User: I have a minibinder designed against a thioesterase from Acidimicrobiales. How does it sit?

Target: MAHHAQVRIRYGEVDPQGVVFNAHYLAYIDDVFDNWLRELTPRLEDLGWEIMLKAAFIEWHGPAGVGDVLDVTVEVVRWGTTSLDVEFDLSVGDRQVMTAKVTYVGVTIGEHRPIPPPDEVRAHLSA

Starting binder: MRKRLVIKPPDAPDPDDDGEDYDPSPPLAVVFLDDFTPEEREQMREAARAFARRHGFRGFRMED

Structure prediction before any mutation:
Amino acid sequence: MAHHAQVRIRYGEVDPQGVVFNAHYLAYIDDVFDNWLRELTPRLEDLGWEIMLKAAFIEWHGPAGVGDVLDVTVEVVRWGTTSLDVEFDLSVGDRQVMTAKVTYVGVTIGEHRPIPPPDEVRAHLSA
Amino acid sequence: MRKRLVIKPPDAPDPDDDGEDYDPSPPLAVVFLDDFTPEEREQMREAARAFARRHGFRGFRMED
């Protein structure tokens, strides 16, 4: 089931025409996914598991700007043994702004060896 | 014109996903950075590095 969040665009994130610089969208999806994971536990590292970015494929479809609220939809679309693909859709109303597919690898703390996600993480992101 | 970006951090470990391959996606998964201005490319490189670091999700520490 997809997770939903909203991002309010701030004045400091736009150019002189009031349009969000594309680079800021990376921070938006990073924050949304981090907050979603934090709903399970404030400290994921206590589970002996963390994620690292393996790949991201990102496409901007149109601009957003000051006064817009981005509706963010996030969903895990593939579970590998130690990896997952997460799809992000950012829109303003019915107008699509940006989409991304991100592959994360779950790893051990410190050594960064690939490991499967803890059961509670998988259950949380699959709910 | 749409803009596309692909980020594949070189230091990320390969997943240990025995026998599991992602199904082929459309061939348009490649992002052409040539459509970005020099300023936007610099901003994007910094943002991509931050996005790639796991610590950007969990804390405010940045390591080079």

Reply: The binder's first strand pairs with the target's backbone at Ala56, Ile58 and Trp60. Its helix lies against target Ala23, Leu26 and Asp30, and an acidic loop reaches target Lys54, Arg78 and Thr82. All structures and binding effects here are computed predictions, not laboratory measurements. Each step mutates the baseline, the best binder so far.

User: What does Arg2His/Lys3Ser do?

Reply: Arg2 forms a salt bridge with target Glu59, and Lys3 pairs with target Trp60. The score is essentially unchanged. The pose shifts, but His2 hydrogen-bonds to Glu59 and Ser3 keeps the backbone pairing, which may suffice. Neither is kept.

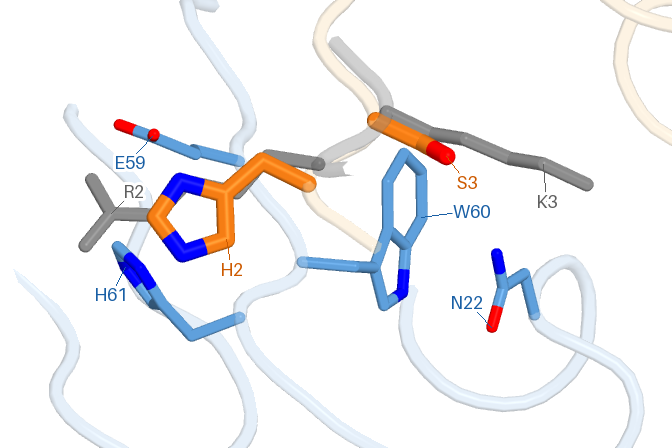
Arg2His/Lys3Ser near target Glu59, Trp60 and His61, with old side chains gray, new ones orange and target residues blue. In every panel, a dashed line is a polar contact in that particular model; the text goes by what most predictions agree on, which may be fewer bonds.

User: And Glu40Leu?

Reply: This helix glutamate hydrogen-bonds to target Asn22. Replacing it is expected to hurt. No reliable pose emerges, possibly because leucine's side chain cannot make that bond.

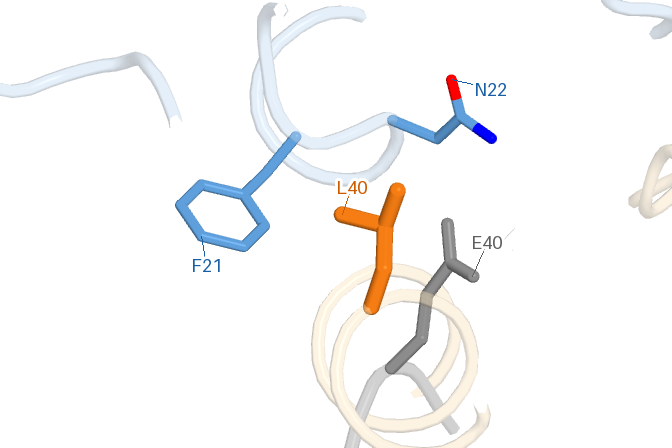
Glu40Leu overlaid on the baseline pose, near target Phe21 and Asn22.

User: How about Lys3Arg/Arg54Met?

Reply: Lys3 holds target Trp60 through its backbone, while helix residue Arg54 has no stable partner. The pair is inferior by the score. Its placement is uncertain, leaving the cause open.

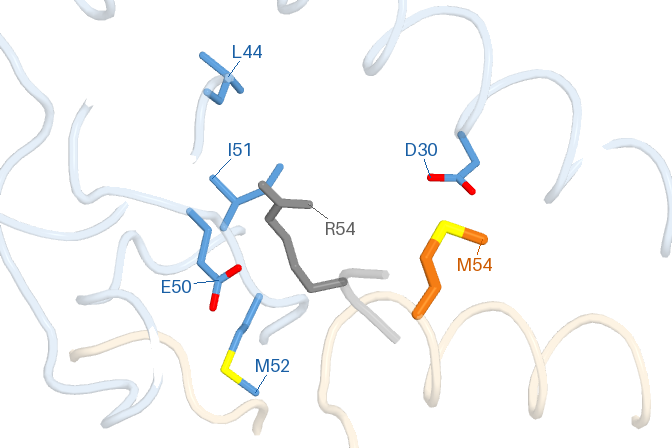
Arg54Met overlaid on the baseline pose, near target Asp30, Glu50 and Met52.

User: What follows from Leu5Ile/Ala52Leu?

Reply: Strand residue Leu5 rests against target Ile58 and Trp60; helix residue Ala52 grazes target Leu53. The modelled interaction gets weaker, with no dependable pose. Altered branching or added bulk could spoil the fit.

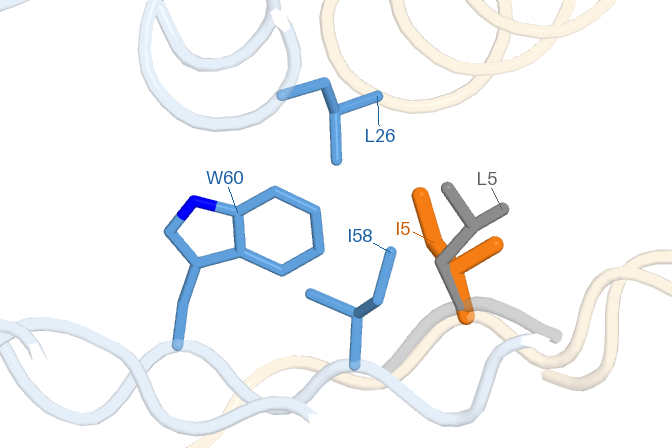
Leu5Ile near target Leu26, Ile58 and Trp60.

User: And Pro10Ala?

Reply: This loop proline has no lasting target contact. The variant is superior by the score and becomes the baseline. Ala10 has none either, but the pose shifts: binder Arg4, Asp18 and Tyr22 reach target Phe57, Thr81 and Val105 respectively, while some contacts near the mutation disappear. Removing proline's constraint may let the loop resettle.

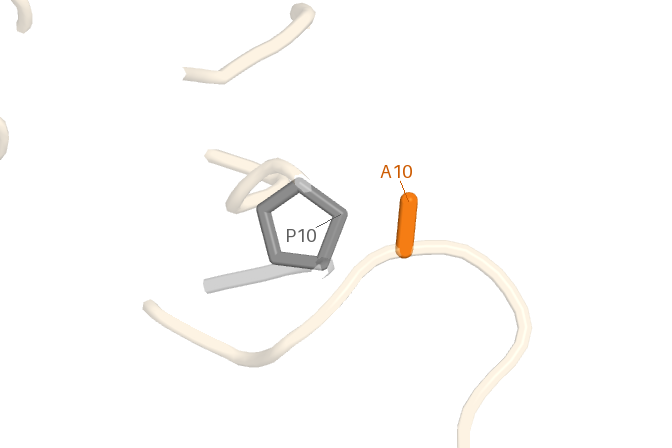
Pro10Ala, with no target residue close enough to draw.

User: What about Arg4Tyr/Pro9Gly?

Reply: On the first strand, Arg4 lies against target Phe57 and Glu59, and Pro9 brushes target Lys54. The modelled interaction gets much weaker, and no clear pose results. Losing positive charge beside Glu59 or loosening the strand could be responsible.

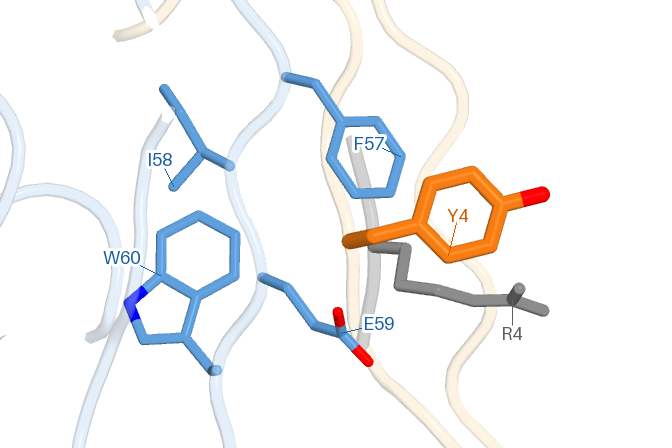
Arg4Tyr near target Phe57 and Glu59.

User: How does Pro15Phe/Gly59Arg fare?

Reply: Loop residue Pro15 touches target Ala55; Gly59, in the binder's third strand, has no regular partner. This step is expected to help, and both mutations join the baseline. Neither new residue consistently meets the target, so contacts do not explain the gain.

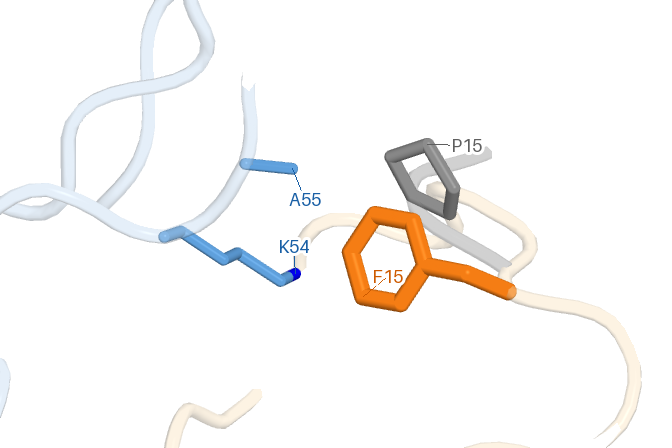
Pro15Phe near target Lys54 and Ala55, with the old binder overlaid on the new pose.

User: And Leu5Asp/Gly56Gln?

Reply: Leu5 pairs with target Ile58 and leans on target Trp60; loop residue Gly56 has no persistent partner. The result is far inferior by the score, without a trustworthy pose. Placing charge against a hydrophobic patch is a plausible cause, though losing glycine may contribute.

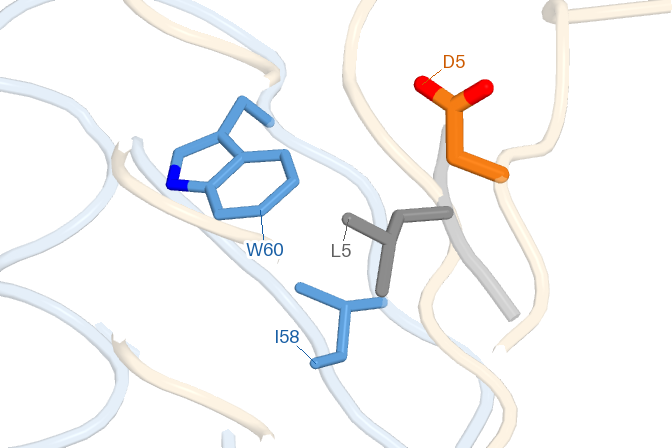
Leu5Asp overlaid on the baseline pose, near target Ile58 and Trp60.

User: What does Gln43Met do?

Reply: Gln43, on the helix, skims target Phe21 and Ala23. The modelled interaction holds level, so the baseline stays. Met43 settles against Phe21 and contacts appear elsewhere, apparently without net benefit.

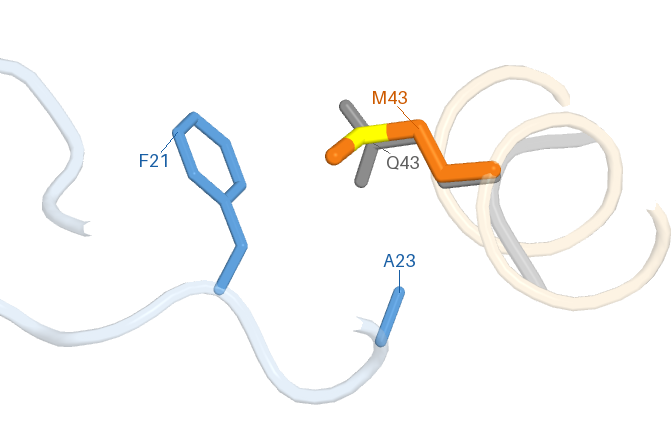
Gln43Met near target Phe21 and Ala23.

User: And Arg2Lys/Ala47Met?

Reply: Arg2 makes its salt bridge to target Glu59, and helix residue Ala47 meets target Ala23. These mutations are expected to hurt. Both contacts survive, but binder Phe51 loses target Val102. Perhaps the larger methionine nudges the helix, although its effect is not isolated.

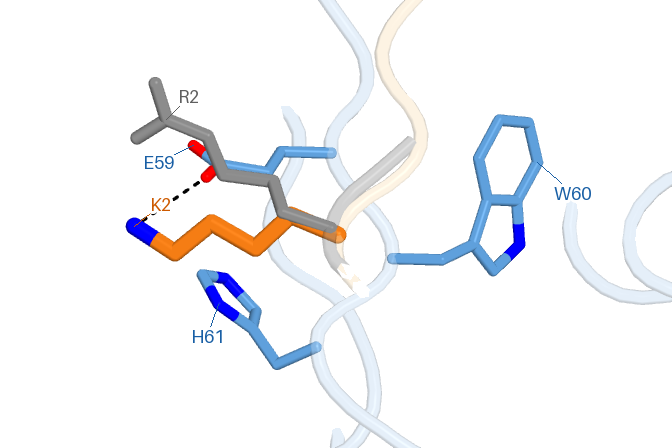
Arg2Lys near target Glu59, Trp60 and His61.

User: How about Tyr22Asn/Gln43Ser?

Reply: Loop residue Tyr22 hydrogen-bonds to target Leu53's backbone and touches target Lys54, Val105 and Pro114; Gln43 makes only glancing contacts. The score hardly moves, and neither mutation is kept. Asn22 hydrogen-bonds to target Lys54 and Thr82 while retaining Val105, possibly offsetting the lost ring.

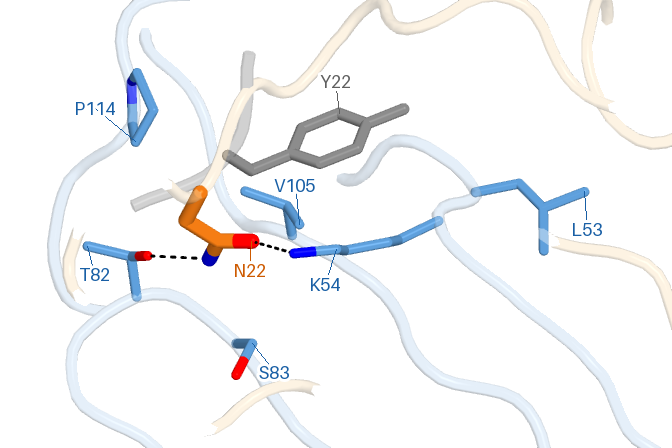
Tyr22Asn near target Lys54, Thr82 and Val105.

User: And Leu5Arg/Glu20Phe?

Reply: Leu5 sits by target Ile58 and Trp60, and loop residue Glu20 grazes target Thr81 and Thr82. The modelled interaction gets far weaker, and the binder's placement is uncertain. As with aspartate, a charge at position 5 probably suits the hydrophobic patch poorly, but Phe20 could share the blame.

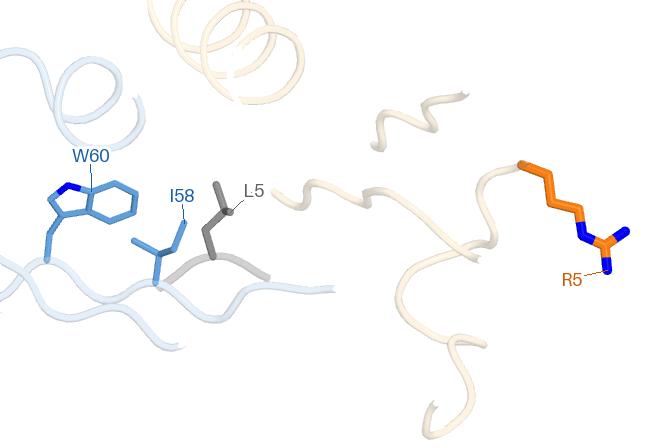
Leu5Arg overlaid on the baseline pose, near target Ile58 and Trp60.

User: What happens with Pro13Ala/Phe51Leu?

Reply: Loop residue Pro13 has no stable partner, while helix residue Phe51 covers target Leu26, Ile29, Asp30, Leu53 and Val102. The pair is expected to make little difference, leaving the baseline in place. Leu51 retains Leu26 and Asp30, which may be enough here.

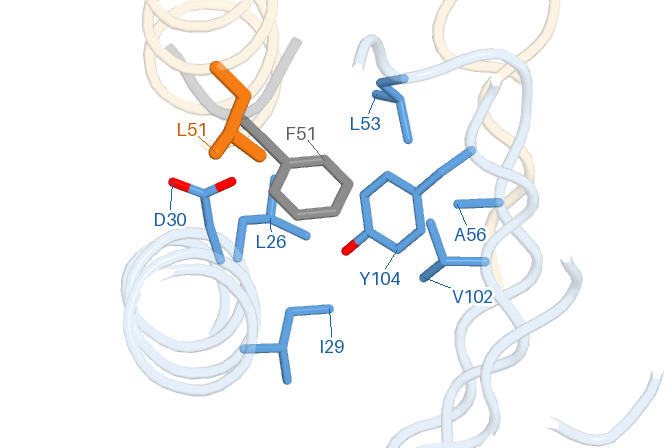
Phe51Leu near target Leu26, Ile29, Asp30, Leu53 and Val102.

User: What about Lys8Glu?

Reply: Lys8, on the first strand, only brushes target Lys54. The variant is inferior by the score. Glu8 makes the same faint contact, so the interface offers no clear explanation.

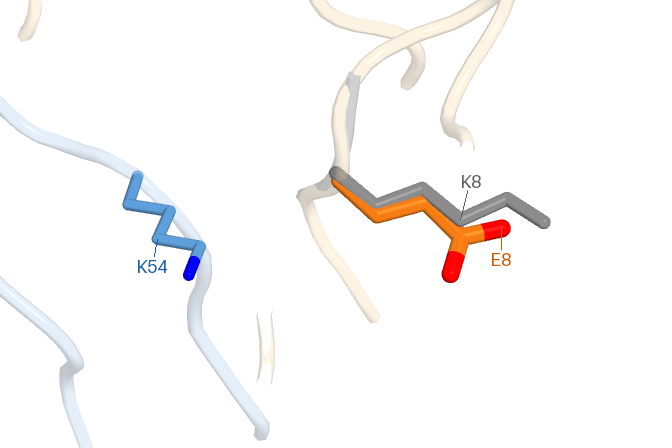
Lys8Glu near target Lys54.

User: And Phe36Val/Met44Trp?

Reply: Loop residue Phe36 skims target Trp60, and helix residue Met44 lies against target Asn22, Ala23 and Trp60. The modelled interaction gets much stronger, and both mutations enter the baseline. Trp44 keeps those partners and adds target Leu26, while Val36 has no lasting contact. Binder Ile7 also reaches Leu26, and binder Glu20 engages target Gly80 and Thr81, though a few other contacts go. The broad indole ring may fill this hydrophobic patch more fully, but neither mutation is tested alone.

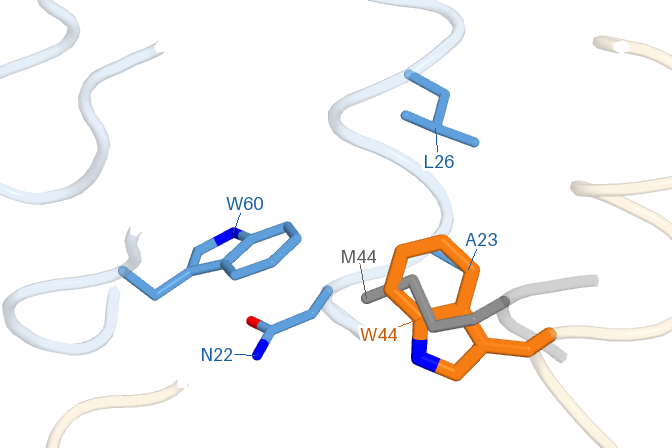
Met44Trp near target Asn22, Ala23, Leu26 and Trp60.

User: What does Gly19Val do?

Reply: This loop glycine lightly meets target Lys54, Ser83, Thr103 and Val105. The mutation is expected to hurt greatly. Val19 only grazes target Lys54, Thr82 and Pro114. Some contacts form elsewhere, but binder Leu5 loses target Trp60, and binder Ile7 loses target Leu26 and Leu53. The loop may need glycine's small size or flexibility for the rest to sit snugly.

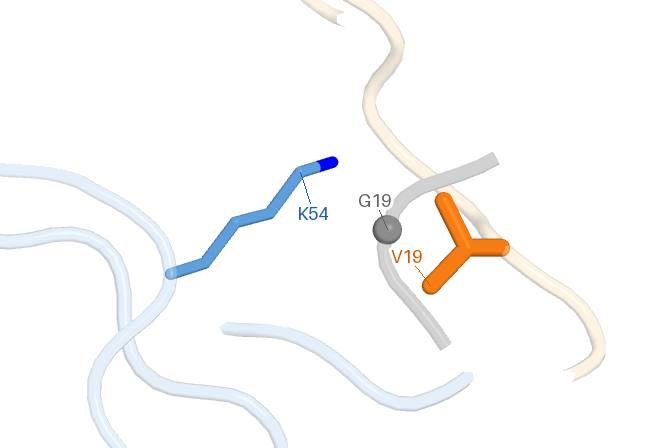
Gly19Val near target Lys54, with the old binder overlaid on the new pose.

User: And Phe51Leu on its own?

Reply: Phe51 now rests on target Leu26, Asp30 and Leu53. This variant is far inferior by the score. Leu51 keeps only Leu26. The same mutation alongside Pro13Ala is neutral on the earlier baseline, where it also keeps Asp30, so the ring's value seems to depend on its surroundings.

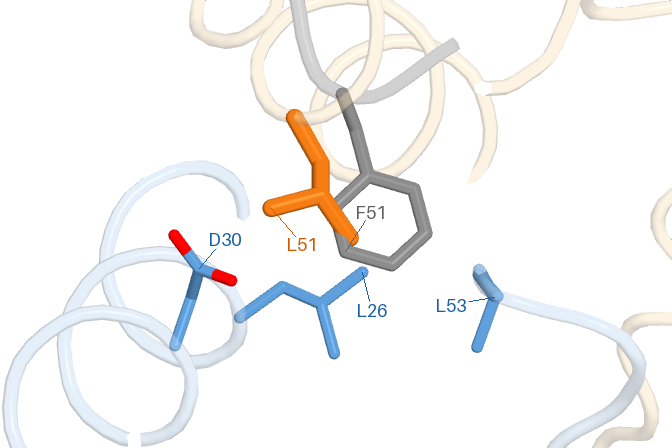
Phe51Leu near target Leu26, Asp30 and Leu53.

User: Which design comes out best, and what does this target want?

Reply: The best carries Pro10Ala/Pro15Phe/Phe36Val/Met44Trp/Gly59Arg. It is far superior to the start by the score, and its interface is predicted with confidence.

Final binder: MRKRLVIKPADAPDFDDDGEDYDPSPPLAVVFLDDVTPEEREQWREAARAFARRHGFRRFRMED

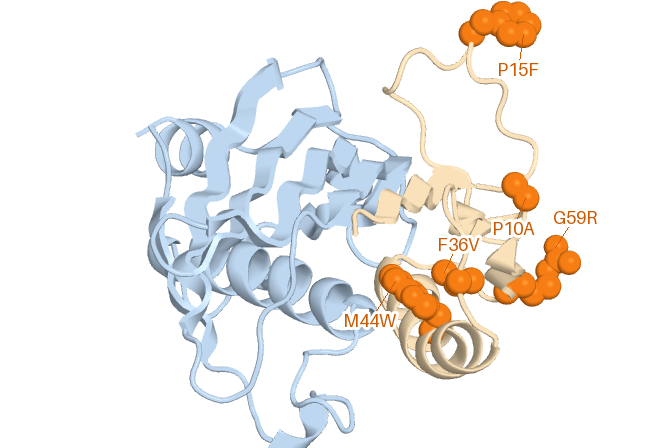
The final complex, with the target pale blue, the binder pale orange and side chains that differ from the start as orange spheres.

The predictions favor a strand whose backbone, at binder positions 3, 5 and 7, pairs with target Trp60, Ile58 and Ala56. Along it, Leu5 and Ile7 supply hydrophobic side chains, and Arg4 lies across target Phe57 and Glu59. On the binder's helix, they favor large aromatics at 44 and 51 around target Leu26, with small Ala47 between them facing target Ala23. In the binder's loop, they favor alanine over proline at 10 and glycine over valine at 19. Binder Glu20 hydrogen-bonds to target Thr81, Thr82 and Ser83, and binder Tyr22 covers target Val105.

The modelled results argue against charge at binder position 5, though that evidence comes from paired mutations. They also disfavor leucine at 40, glutamate at 8, and shrinking Phe51 in the final design. Position 43 appears more tolerant.